# A nanobody against a Pseudonocardiaceae polyketide cyclase family protein

The target is a polyketide cyclase / dehydrase and lipid transport protein from Pseudonocardiaceae.

Target sequence: MTILAACSTRGHDILPDVTPALDIVDETFLAVPASTVAAVFAEPASWTSYWPDLVLEVYTDRGDKGLRWTVRGALVGTMEVWLEPVLDGTLLHYFLRATPADATGQPLPLRPKDVRREFDRRARAAKAIALGLKGILEDGRPPGEPPRTADEGTR

Starting nanobody, numbered sequentially along the chain: QVQLQESGGGLVQPGGSLRLSCAASGFTIKVYTVSWVRQAPGEGREWVSDIKGFKGRTFYADSVKGRFTIARDNVKNTLYLLMDSLKSDDTAVYYCARPENVLSPLGMENLDHWGQGTQVTVSS

All structures and binding effects described here are computed rather than measured.

## CDR3 and CDR2 along the target's helices and loops

The first variant carries N101S in CDR3, where the asparagine rests against target S46 and S49 and hydrogen-bonds to S49. This binder should bind far less avidly than the starting design. No reliable pose emerges, perhaps because the shorter serine gives up contacts that hold this loop in place. The start remains the parent sequence, the best design so far, on which the next variant is built.

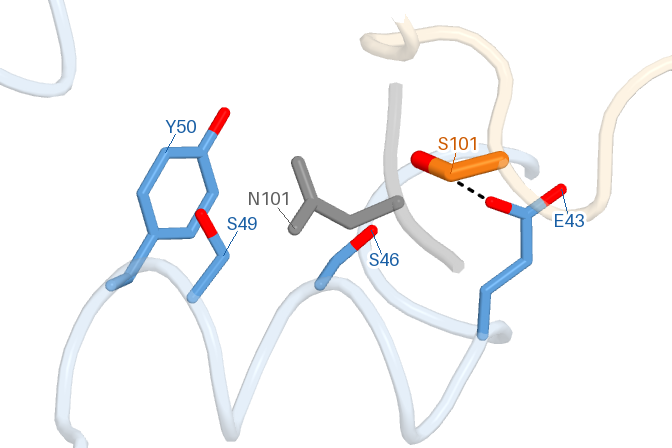
N101S near target S46, S49 and Y50, with the old side chain gray, the new one orange and target residues blue. In every panel, a dashed line is a polar contact in that particular model; the text counts only contacts that most of the models share.

F54P replaces a CDR2 phenylalanine that touches target V32, P33 and T36 and shares a backbone hydrogen bond with L137. The mutation is predicted to make the nanobody bind better, and it is carried forward. P54 lies against target T36 and L137, while binder V31 loses contact with T36. Proline restricts the backbone, which may steady the loop enough to outweigh the lost contacts.

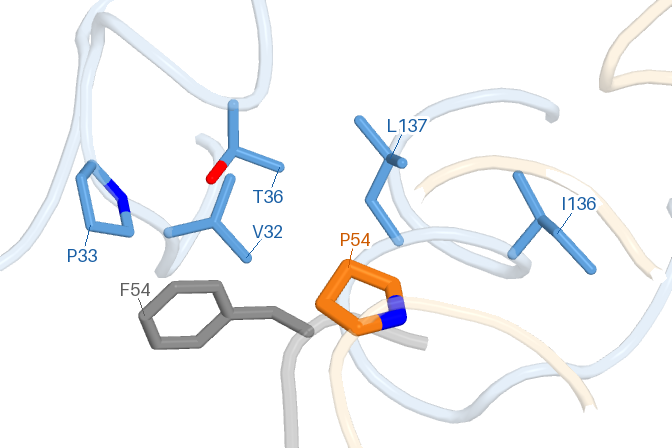
F54P beside target V32, P33, T36 and L137.

K52R exchanges a CDR2 lysine that rests on target G140. Against the parent sequence, it likely wins on binding, and it is kept. In a shifted pose, R52 lies against target R141 and hydrogen-bonds to the backbone of P142 and G144. The charge is unchanged, so the gain plausibly comes from arginine's broader array of hydrogen-bond donors.

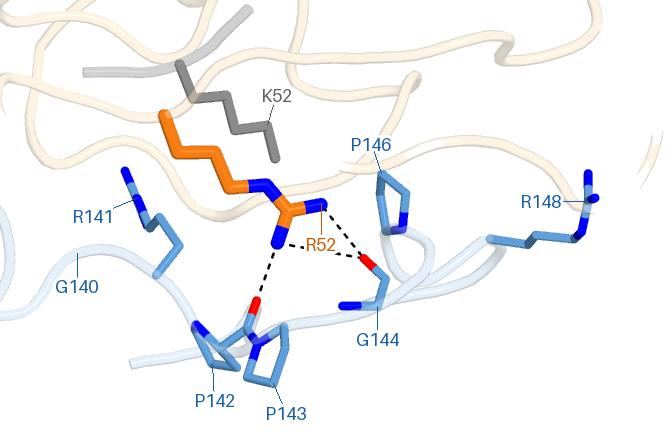
K52R beside target G140, R141, P142 and G144.

## Around target E43 and the hydrophobic patch

R98S removes a CDR3 arginine that forms a salt bridge with target E43. The variant should bind less avidly than the parent sequence and is set aside. S98 makes no lasting contact, and the pose moves, bringing binder R52 against target P142 and binder R57 against target G140. These additions apparently do not make up for the loss at E43.

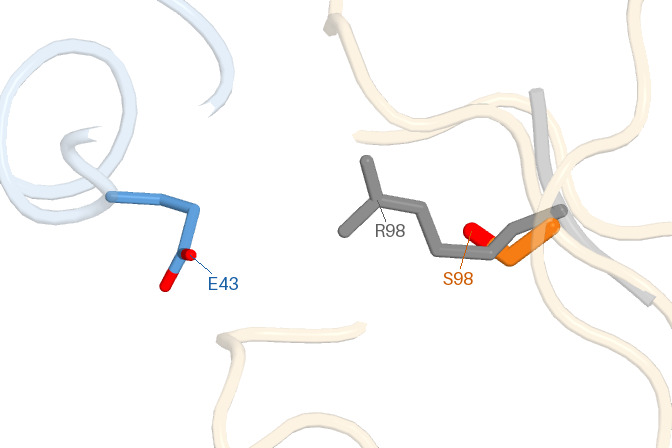
R98S and target E43.

V102W enlarges a CDR3 valine that touches target V40 and L133 and hydrogen-bonds through its backbone to R141. The prediction is that it makes the nanobody bind far worse, so valine stays. The variant cannot be placed with confidence. The indole ring is probably too bulky for the space between these helical residues.

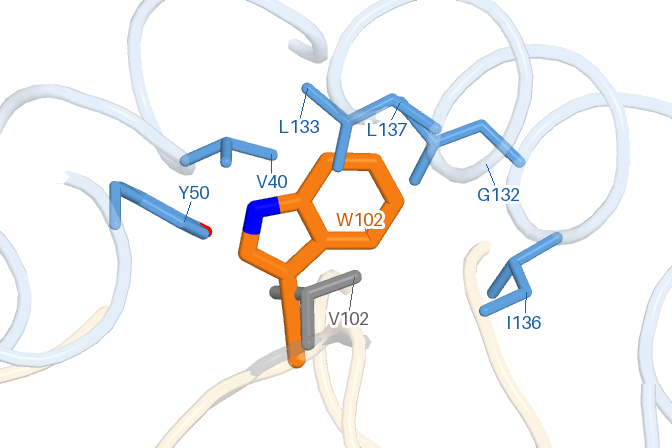
V102W laid onto the earlier design's pose, among target V40, Y50, L133 and I136.

R98N returns to the arginine paired with target E43. It likely ties with the parent sequence on binding and is not adopted. Like serine, asparagine finds no steady partner, but here the shifted pose brings binder Y32 and the backbone of binder T28 against E43. The salt bridge thus seems replaceable when other residues engage that glutamate more closely.

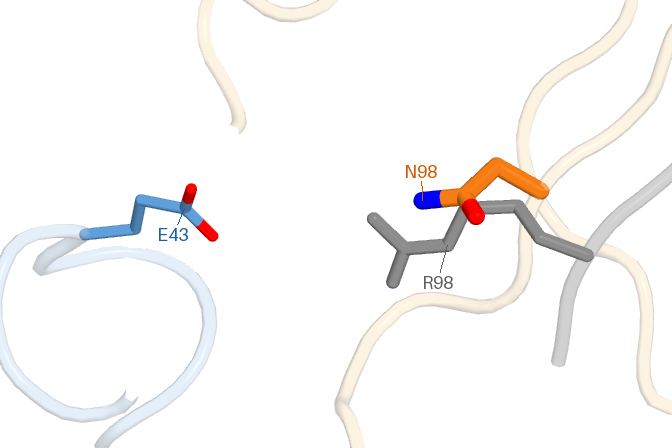
R98N and target E43.

L103E puts a carboxylate in place of the CDR3 leucine nestled among target Y50, I129, G132 and L133. This binder should bind far less avidly than the parent sequence, which is retained. No dependable pose is found. A likely cause is the cost of stripping water from a charge in a largely nonpolar site.

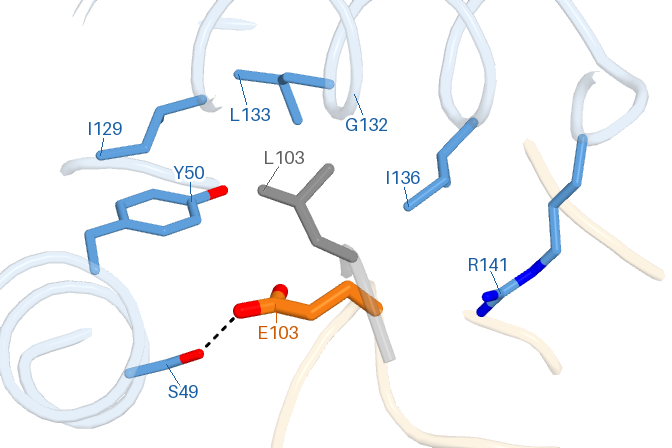
L103E among target Y50, I129, G132 and L133.

V31N alters a CDR1 valine in contact with target V40 and L137. The mutation is expected to make binding far worse and is dropped. The binding geometry is uncertain, but an amide presumably finds little to hydrogen-bond with on these aliphatic side chains.

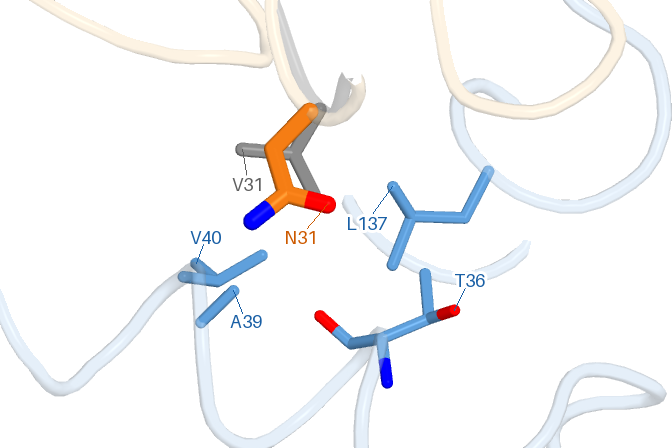
V31N laid onto the earlier design's pose, near target T36, V40 and L137.

## CDR3 near target Y50 and P142

N101S is now made in a parent sequence carrying F54P and K52R, where the asparagine touches target S49 and Y50 and hydrogen-bonds to S49. Against this parent, it likely wins on binding, and it is carried forward. S101 keeps only the Y50 contact. As the pose shifts, binder R52 gains contact with target P142 and a salt bridge to E145, although binder V31 leaves target V40 and binder V102 leaves target L133.

The same mutation fares far worse in the starting design. A smaller side chain may help only once the altered CDR2 can support a different seating, though the roles of F54P and K52R in this cannot be separated.

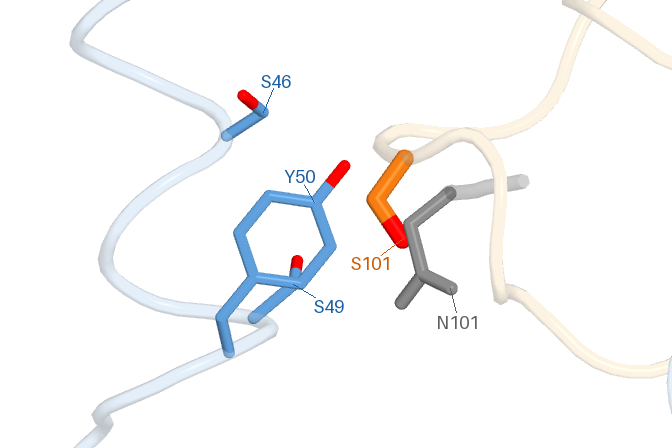
N101S beside target S46, S49 and Y50.

L106F substitutes an aromatic ring for the CDR3 leucine lying on target P142 and E145. The variant should bind far less avidly than the parent sequence, so leucine stays. F106 retains only P142, and binder R52 loses both its P142 contact and its salt bridge to E145. The larger, stiffer ring may disturb the way CDR2 meets this target loop.

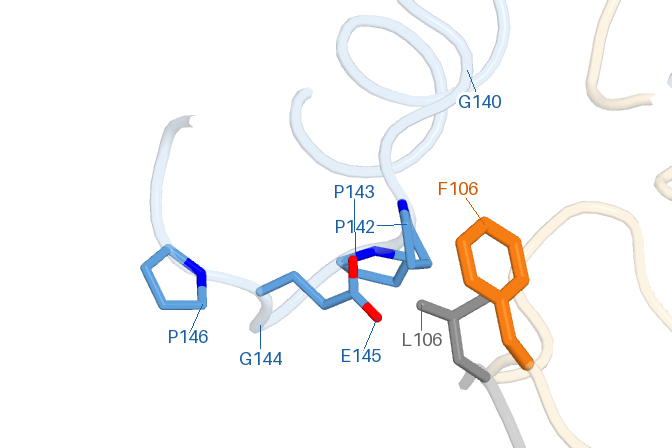
L106F beside target P142, P143 and E145.

E100R reverses the charge of a CDR3 glutamate that sits near the similarly charged target E43. The nanobody is predicted to bind about as well as before, and the parent sequence stands. R100 only grazes target S46 and S49, and the result suggests that the original repulsion costs little.

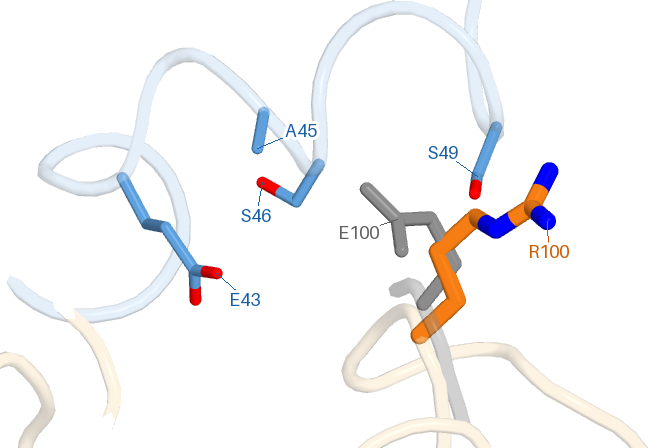
E100R near target E43, S46 and S49.

L103V shortens the leucine that contacts target Y50, I129, G132 and L133. Against the parent sequence, it likely loses heavily on binding and is not kept. V103 no longer reaches I129, although it holds the other contacts. Together with L103E, this suggests that the site needs leucine's length and shape as well as its nonpolar character.

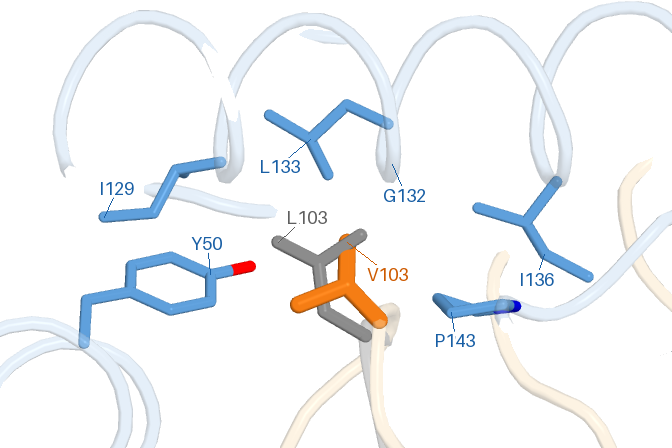
L103V among target Y50, I129, G132 and L133.

S101T adds a methyl group to the serine resting on target Y50. This binder should bind far less avidly than the parent sequence, so serine stays. T101 touches target S46 as well as Y50, but the pose moves and binder R52 loses target G140, P142 and E145. The branched side chain may push the nanobody out of the seating that serine allows.

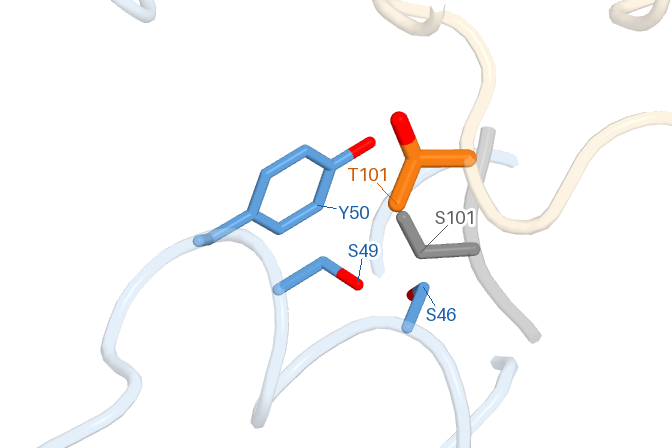
S101T beside target S46, S49 and Y50.

## The polar rim at CDR3 and CDR1

E100K places a lysine where the binder's glutamate lies close to target E43. Computed binding is about the same, and the mutation is not adopted. K100 hydrogen-bonds to target T48, while binder R57 loses its salt bridge to target E145. These changes may offset each other, and as with E100R, charge reversal brings no evident benefit.

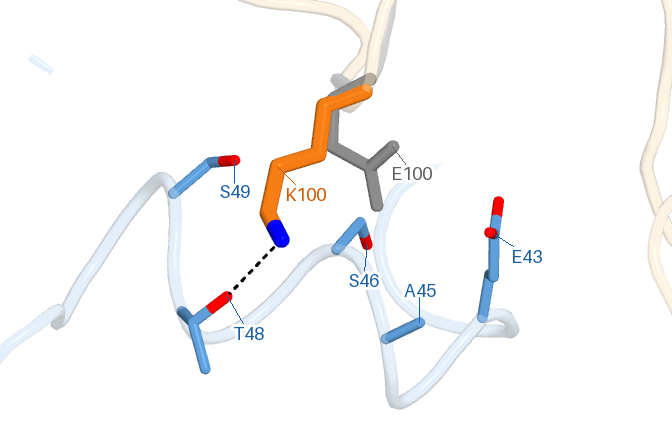
E100K near target E43, S46 and T48.

K30Y replaces a CDR1 lysine that only brushes target T36. It likely loses to the parent sequence on binding and is set aside. Y30 lies against T36 and hydrogen-bonds to it, but in the shifted pose binder V31 leaves target L137, and binder R52 trades its packing against target G140 and P142 for a hydrogen bond to the P142 backbone. The local gain seems to cost more elsewhere.

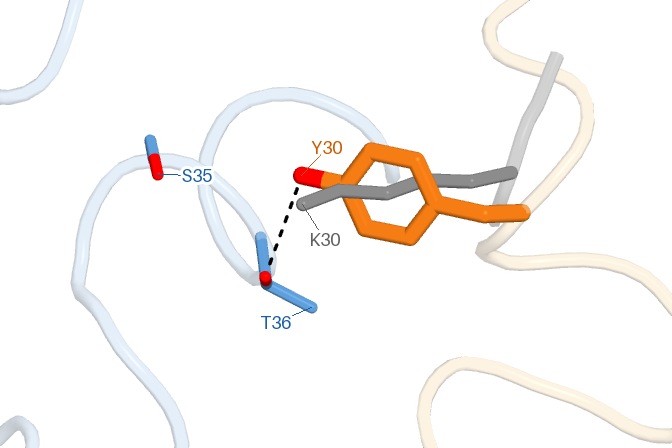
K30Y beside target S35 and T36.

## What the target wants from a binder

The best design combines K52R, F54P and N101S. It is predicted to bind far better than the start, with a confidently modelled interface.

Final sequence: QVQLQESGGGLVQPGGSLRLSCAASGFTIKVYTVSWVRQAPGEGREWVSDIRGPKGRTFYADSVKGRFTIARDNVKNTLYLLMDSLKSDDTAVYYCARPESVLSPLGMENLDHWGQGTQVTVSS

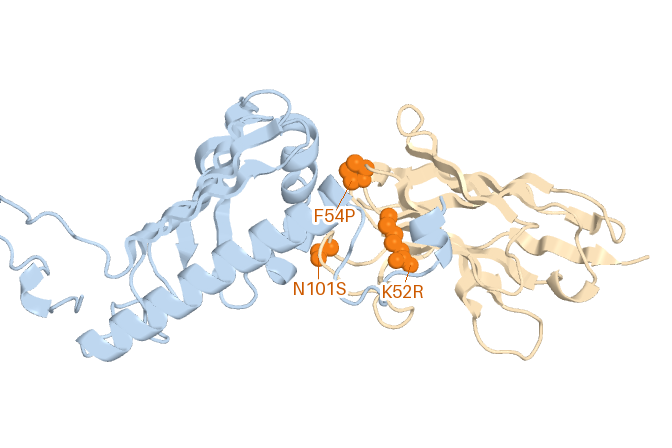
The final complex, with the target pale blue, the binder pale orange and the side chains of K52R, F54P and N101S as orange spheres.

The predictions favor closely fitted aliphatic side chains on the target's helices. Binder L103 reaches target Y50, I129, G132 and L133, binder V102 meets target V40 and I136, and binder V31 and P54 cover target L137. On the target loop from G140 to E145, they favor arginine at binder position 52 and leucine at 106.

Binder position 101 does best with a small serine, but only alongside the altered CDR2. Target E43 appears to need engagement, either by binder R98 or through closer CDR1 contacts, whereas binder position 100 tolerates either charge.

The predictions argue against a polar amide at binder position 31, a charged or shortened side chain at 103, aromatic bulk at 30, 102 or 106, and threonine's branching at 101. They also disfavor adding a local contact at the expense of the hold that binder R52 has on the target loop.